# Mutating a nanobody against an antibiotic biosynthesis monooxygenase

Target, an antibiotic biosynthesis monooxygenase from Alphaproteobacteria: MGLHQDARYVVIFKSRIKPEVPGYYELADDLEQLAMDEFRCVARENFRNPNREGVSLSYWQSLDDIKAWKEAAKHRMAHKIGSERWYEDYALEICEIHRSYQMGDHDLG

Starting nanobody, numbered sequentially along the chain: EVQLVESGGGLVQAGGSLRLSCVASGITSISNYMAWYRQPPGNERDWVATIIRRTILYADSVKGRFTVSRDNAKNTLYLQMNSLEPEDTATYYCWDFFRDIWGQGTLVTVSS

Backbone model:
Amino acid sequence: MGLHQDARYVVIFKSRIKPEVPGYYELADDLEQLAMDEFRCVARENFRNPNREGVSLSYWQSLDDIKAWKEAAKHRMAHKIGSERWYEDYALEICEIHRSYQMGDHDLG
Amino acid sequence: EVQLVESGGGLVQAGGSLRLSCVASGITSISNYMAWYRQPPGNERDWVATIIRRTILYADSVKGRFTVSRDNAKNTLYLQMNSLEPEDTATYYCWDFFRDIWGQGTLVTVSS
């Protein structure tokens, strides 16, 4: 039950990947693990539909942690070239979480 | 301390072949996340290839002519360069992009 209880911010990364993305999932998985292990990322979720459109959600306690992670990730993506080979398009939003609840959070649940 | 040392550069005639080596020291195994870059004289560094675990991505200008391989027992990454052209003349660098460590470079000169 704790995925949202420790987070104040969510980063929403929307993307459309190219039809062929060799190496993408491997590097993305290792970078996401690094975010959890060394950059104070609290939790993450990833979704991708059959049309190569996806959203990645990452949860954070502070904006400073998000900033540190963005610099580390940029540095580890083999610069711009890797990114240009994998994405057709992308967008990012950083949001503050004002309220969280889930199914079963109260007695009548 | 982790260090990368490139070698195998030199002068070669157009159409020839050369194999570059990048040896890693200070670690027990070479990184899964490596790249080859090159810097032509008077120009910026250009991407050549990226290695992500077993996946290898090549720049369009070298695809089909250059091949990356590695020997984990020797902590060495190789760049086999075939069908060399004068435009391939550059200092070639290997880069561990997870650790952000560059080698010192090795010069390749391709003559007409």
């Amino acid at each position: 039950m704790g995925l949202h209880q420790d987070a104040r911010y969510v980063v929403i990364f929307k993307s459309r990947i190219k039809p062929e993305v060799p190496g993408y999932y491997e590097l993305a998985d290792d970078l996401e693990q690094l975010a959890m292990d060394e950059f104070r990322c609290v939790a993450r979720e990833n979704f991708r539909n059959p049309n190569r459109e996806g959203v990645s959600l990452s949860y954070w306690q502070s904006l400073d942690d998000i900033k540190a992670w963005k610099e580390a990730a940029k540095h580890r993506m083999a610069h711009k070239i890797g990114s240009e080979r994998w994405y057709e398009d992308y967008a990012l939003e950083i949001c503050e979480i004002h309220r969280s609840y889930q199914m079963g959070d109260h007695d009548l649940g | 301390e982790v260090q990368l040392v490139e070698s195998g550069g030199g002068l070669v005639q157009a159409g020839g072949s050369l194999r570059l080596s990048c040896v890693a020291s200070g670690i027990t195994s070479i990184s899964n996340y490596m790249a080859w870059y090159r810097q032509p004289p008077g120009n910026e560094r250009d991407w050549v290839a990226t290695i992500i675990r077993r996946t290898i991505l090549y720049a369009d200008s070298v695809k089909g002519r250059f091949t990356v391989s590695r020997d984990n027992a020797k902590n060495t990454l190789y760049l086999q360069m075939n069908s060399l052209e004068p435009e391939d003349t550059a200092t070639y660098y290997c880069w561990d992009f997870f650790r952000d460590i560059w080698g010192q470079g090795t010069l390749v000169t391709v003559s007409s």

All structures and outcomes were computed, and nothing was measured in the lab.

## Step 1: F98E

F98, in the nanobody's CDR3, lay against target L27, D30, L31 and R76 and made a backbone hydrogen bond to R76. Relative to the starting design, F98E was likely very detrimental to binding. The variant could not be placed reliably on the target, perhaps because a carboxylate suited neither the two leucines nor the acidic D30. The starting sequence remained the working design.

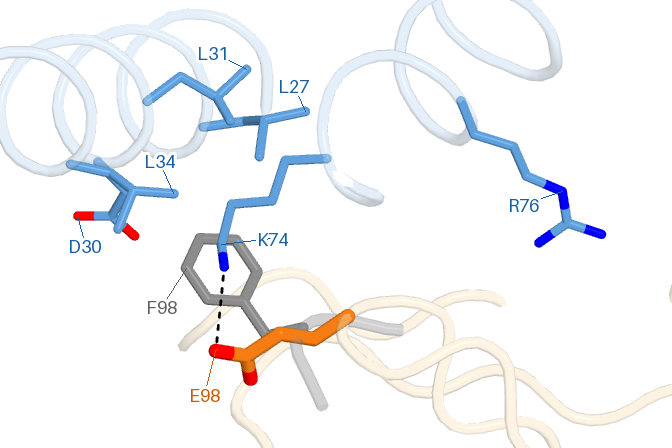
F98E near target L27, D30, L31 and R76, with the old side chain in gray, the new one in orange and target residues in blue. These views use one predicted model apiece and draw its polar contacts as dashes; the description keeps to bonds found in a majority of the models.

## Step 2: Y33L

Y33, in CDR1, touched target L27 and D30 and hydrogen-bonded to the latter. Our model suggested that Y33L enhanced recognition of the target, and the mutation was kept.

Leucine retained only the L27 contact, and the nanobody shifted. Its N32 now hydrogen-bonded to target D30, while framework Y37 bonded to the backbone of target K80 and framework W47 reached target G82. Some contacts with target R85 and W86 were lost. The smaller side chain may have let the whole binding face settle more favorably.

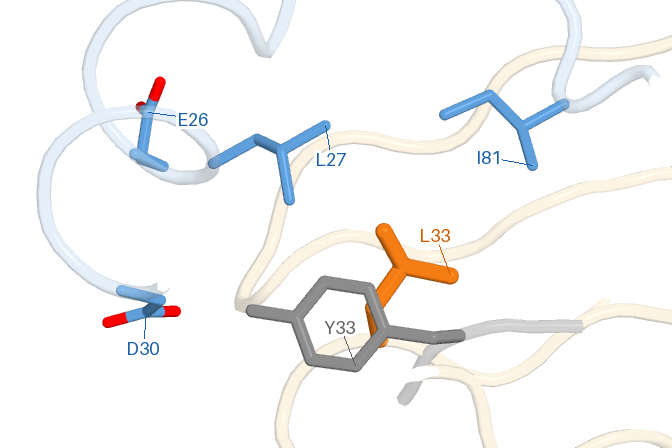
Y33L with target E26, L27, D30 and I81.

## Step 3: I52R and L57I

In CDR2, I52 rested on target G23, E26 and L27, and L57 on the target loop residues P22, G82 and S83. For the I52R/L57I variant, predicted affinity declined steeply, and the pair was dropped.

R52 formed salt bridges with target D29 and D30, but I57 only grazed G82. The hydrogen bonds that nanobody N32 and Y37 had just gained to target D30 and K80 disappeared, with Y37 switching to target H79. The new charge pairs apparently did not repay the rearrangement, though either mutation could have caused it.

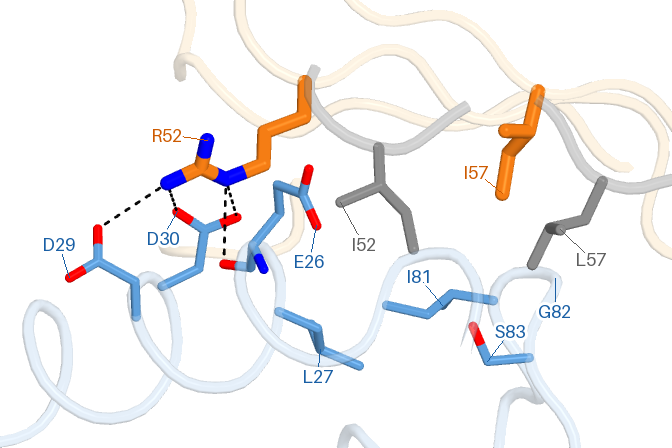
I52R and L57I with target E26, D29, D30 and G82.

## Step 4: L33R and F98S

Nanobody L33 touched target L27, while F98 covered L27, D30, L31 and L34 along a target helix. Compared with the working design, L33R with F98S was predicted to reduce affinity greatly, and neither was kept. No dependable complex emerged. Serine probably left the helix's leucines uncovered, and arginine may have been too large for position 33.

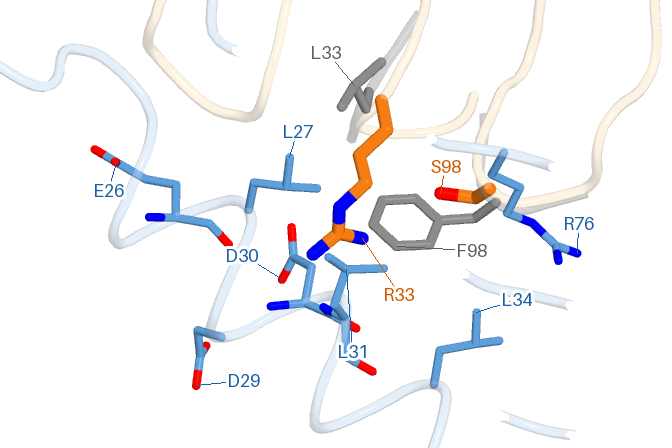
L33R and F98S laid onto the earlier design's pose, near target L27, D30, L31 and L34.

## Step 5: T50I and I52V

T50, in CDR2, touched target I81 and hydrogen-bonded to its backbone, while I52 met target G23, E26 and L27. Together, T50I and I52V were likely to be highly detrimental to binding, so the working design stood. The variant's placement was too uncertain to read contacts from. Loss of the threonine hydroxyl was a plausible cause, although the shorter valine could also have contributed.

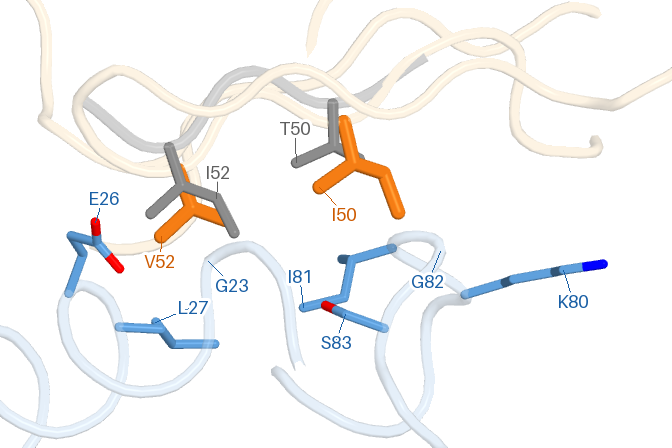
T50I and I52V superimposed on the earlier pose, with target G23, E26, L27 and I81.

## Step 6: I56L and F98W

I56, in CDR2, had no consistent partner on the target, whereas F98 lay over target L27, D30, L31 and L34. Our model suggested that I56L with F98W improved recognition, and both entered the working design.

W98 kept the backbone hydrogen bond to target R76 and reached farther along the helix, to Q33, L34, D37 and E38. Nanobody F97 picked up target D30 and nanobody T55 bonded to target E26, while the binder's L33 and I52 left target L27. Since L56 still made no lasting contact, the broad indole was the likelier contributor, but it was not tested alone.

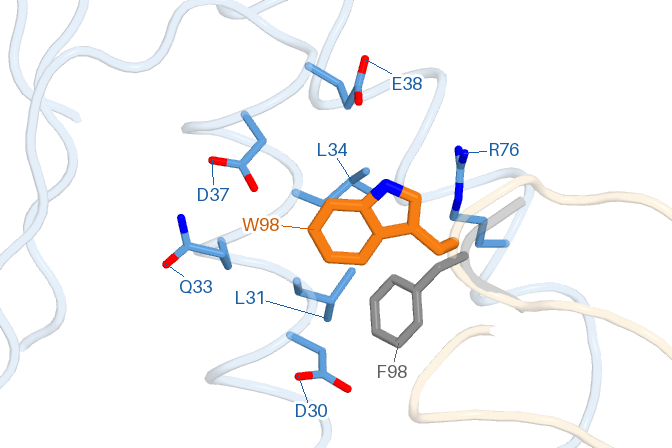
F98W with target Q33, L34, D37, E38 and R76.

## Step 7: W95Y and F97L

In CDR3, W95 leaned on target R76 and H79, and F97 sat among target L27, D30, L31 and R76. For the W95Y/F97L variant, computed affinity fell sharply, and both mutations were discarded. The nanobody moved, leaving Y95 just brushing target H75 and L97 just brushing R76. The smaller side chains probably could not fill the space between these helical segments of the target.

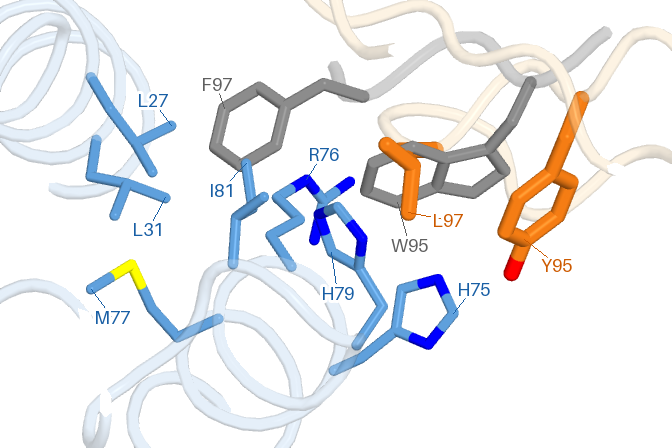
W95Y and F97L with target L27, L31, H75, R76 and H79.

## Step 8: F97Q

Besides contacting target L27, D30, L31 and R76, nanobody F97 made a backbone hydrogen bond to R76. Compared with the working design, F97Q was predicted to weaken affinity severely, so phenylalanine stayed. The model found no convincing bound arrangement. A flexible, polar amide was presumably a poor substitute for a ring lying against two leucines.

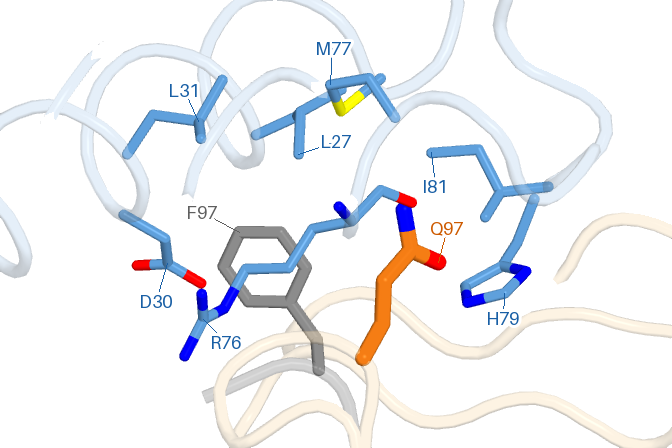
F97Q laid onto the earlier pose, beside target L27, D30, L31 and R76.

## Step 9: N32D and W98L

By now N32, in CDR1, only skimmed target D30, while W98 spanned target Q33, L34, D37 and E38. Relative to the working design, N32D with W98L was likely very harmful to binding, and the pair was set aside.

D32 put a negative charge close to target D30, and L98 covered only D30 and L34 on the helix. Charge repulsion and reduced packing could both have played a part.

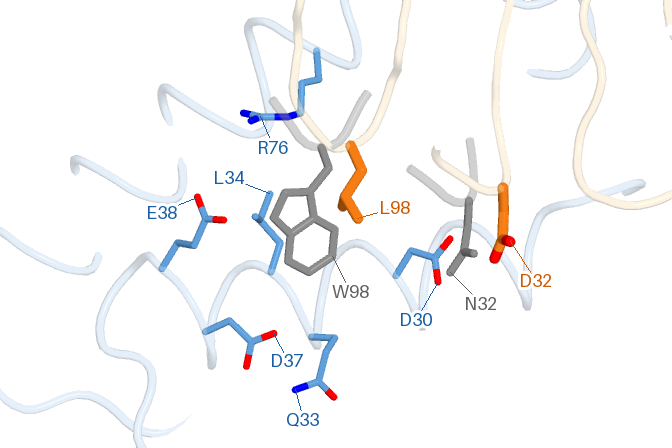
N32D and W98L with target D30, Q33, L34, D37 and E38.

## Step 10: N32R and T55V

Nanobody N32 had only its marginal contact with target D30, and T55, in CDR2, touched target G23 and hydrogen-bonded to E26. Our model suggested that N32R with T55V enhanced recognition, and both were carried forward.

R32 formed a salt bridge with target D30, V55 rested against E26 without the hydrogen bond, and nanobody W95 gained target I81. Charge complementarity was an attractive explanation, consistent with step 9, but neither step changed position 32 alone.

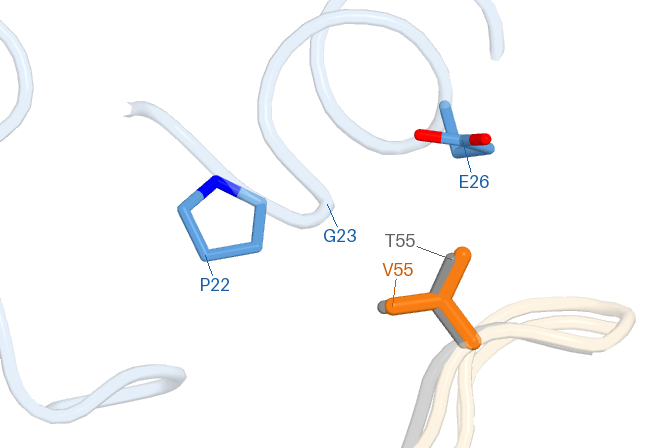
T55V with target P22, G23 and E26.

## Step 11: L57T and D100Y

L57 of CDR2 touched target P22 and G82, and D100 of CDR3 hydrogen-bonded to target H75 and lay against R76. For the L57T/D100Y variant, predicted affinity dropped a long way, and the working design was unchanged. No trustworthy pose remained to inspect. Tyrosine may have crowded a polar site suited to a small acid, while threonine offered the target loops less nonpolar surface.

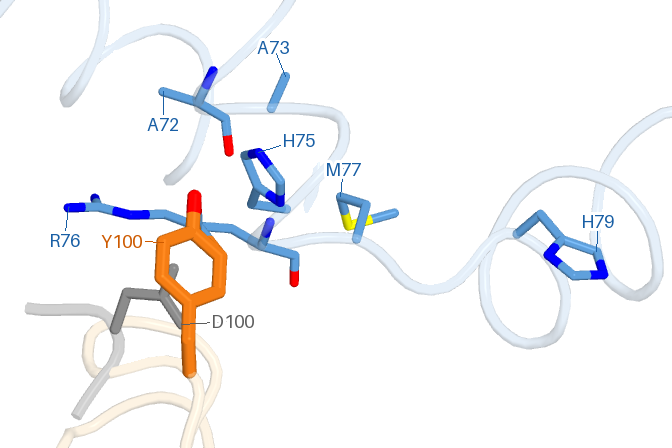
D100Y with target H75, R76, M77 and H79.

## Step 12: R53L and L57I

R53, in CDR2, lay along target E26 and formed salt bridges with D29 and D30, while L57 met target P22 and G82. Compared with the working design, R53L with L57I was predicted to reduce affinity substantially, and neither was retained.

L53 scarcely reached target E26, and I57 made only glancing contact with target P22 and I81. Nanobody R32 added a salt bridge to target D29, but this seemingly could not offset the lost charge pairs and looser packing.

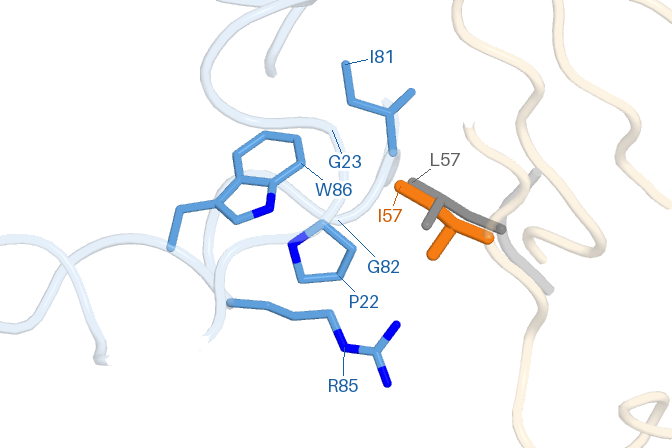
L57I with target P22, G23, I81 and G82.

## Step 13: I52L and R53V

Nanobody I52 touched target G23 and E26, next to the salt bridges from R53 to target D29 and D30. I52L with R53V was likely strongly detrimental to binding relative to the working design, and was not adopted.

L52 kept its predecessor's contacts and added target L27, but V53 had no stable partner. Together with step 12, this pointed to a need for arginine beside the acidic helix, although both steps included a second mutation.

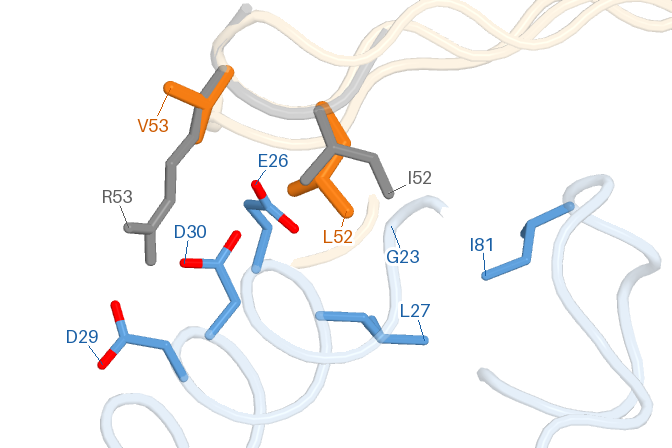
I52L and R53V with target G23, E26, L27, D29 and D30.

## Step 14: Y58Q

Y58, in CDR2, made no persistent contact with the target. Our model suggested that Y58Q greatly hindered recognition, so tyrosine was retained.

Q58 lightly brushed target R85. Elsewhere, nanobody W47 lost target G82, T50 lost its hydrogen bond to target I81, and V55 moved from target E26 to P22. The residue's own contacts did not explain the result, though the ring may have helped position its neighbors.

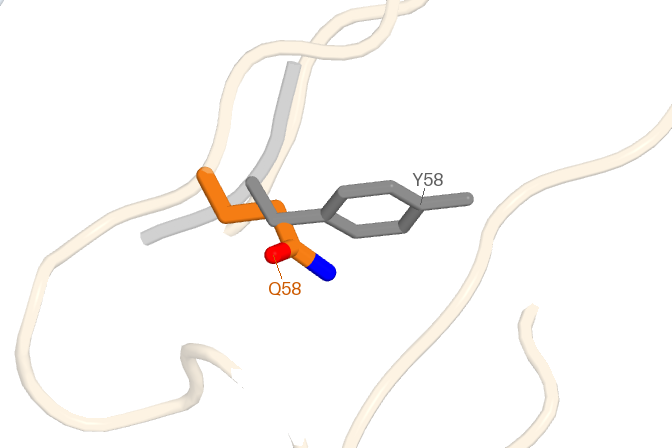
Y58Q, with no target residue near enough to be drawn.

## Step 15: W98D and D100Q

In CDR3, W98 covered target Q33, L34, D37 and E38, and D100 engaged target H75 and R76. For the W98D/D100Q variant, modelled affinity declined drastically, and both mutations were rejected. The complex could not be predicted with confidence. As in step 1, an acid at position 98 probably fitted badly against a helix bearing leucines and carboxylates, but the effect of D100Q could not be separated.

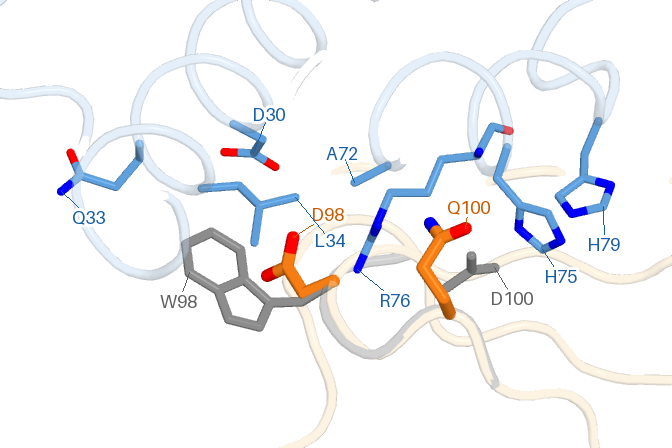
W98D and D100Q overlaid on the earlier pose, with target D30, L34, H75 and R76.

## Step 16: W98M

Nanobody W98 combined its contacts on target Q33, L34, D37 and E38 with a backbone hydrogen bond to R76. Compared with the working design, W98M was predicted to lower affinity greatly, and tryptophan stayed.

Methionine preserved the backbone bond but rested only on target D30 and L34, and nanobody F97 lost its D30 contact. Hydrophobicity alone seemed insufficient without the reach of the indole.

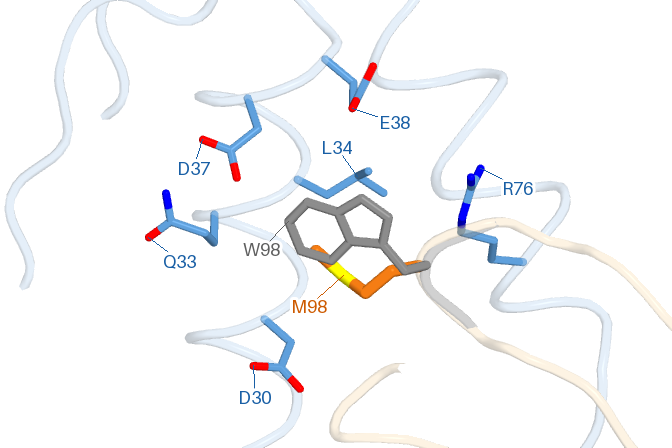
W98M with target D30, Q33, L34, D37 and E38.

## Step 17: W98L

Here leucine replaced the tryptophan lying on target Q33, L34, D37 and E38, with no accompanying mutation. Relative to the working design, W98L was likely detrimental to binding, and it was not kept.

Like methionine, L98 held the backbone bond to target R76 and touched only D30 and L34 on the helix, so lost coverage was again the probable cause. Nanobody F97 traded target D30 for M77. The predicted penalty was smaller than with methionine, a difference these similar contacts did not clearly explain.

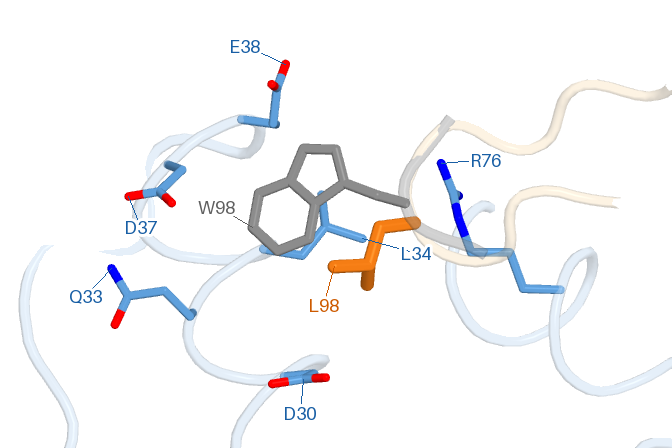
W98L with target D30, Q33, L34, D37 and E38.

## The design with N32R, Y33L, T55V, I56L and F98W

The best design was the one reached in step 10. It was predicted to bind far better than the starting nanobody, and its interface was modelled with confidence.

Final sequence: EVQLVESGGGLVQAGGSLRLSCVASGITSISRLMAWYRQPPGNERDWVATIIRRVLLYADSVKGRFTVSRDNAKNTLYLQMNSLEPEDTATYYCWDFWRDIWGQGTLVTVSS

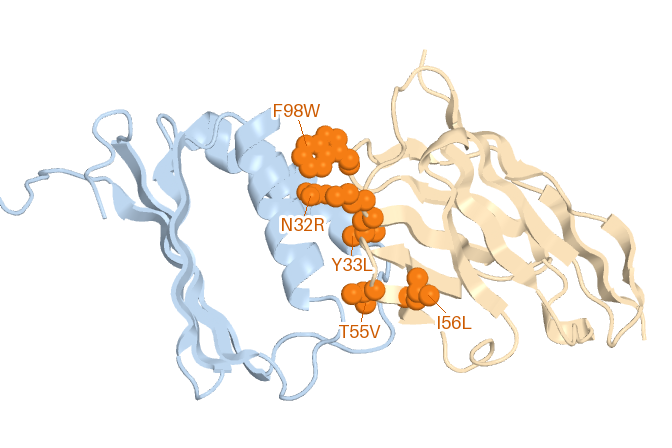
The whole final complex, with the target in pale blue, the nanobody in pale orange and the side chains that differ from the start as orange spheres.

## What this target wants from a binder

The predictions favored large aromatics in CDR3, with F97 against target L27 and L31, W98 on target Q33, L34, D37 and E38, and W95 on target R76, H79 and I81. Single mutations supported this at positions 97 and 98, whereas W95 was changed only in a pair. The acidic side of the same target helix, at D29 and D30, appeared best served by arginines at binder positions 32 and 53, also on paired evidence. At position 33, leucine was preferred to tyrosine.

Around this core, binder Y37, W47 and T50 hydrogen-bonded to the target backbone at K80 and I81, and binder D100 to target H75. The aliphatic I52, V55 and L57 of CDR2 covered target P22, G23, E26 and G82.

The predictions argued against acidic or smaller side chains at position 98, glutamine at 97, an acid at 32 and loss of the positive charge at 53. They also favored keeping Y58, even though it had no lasting contact with the target.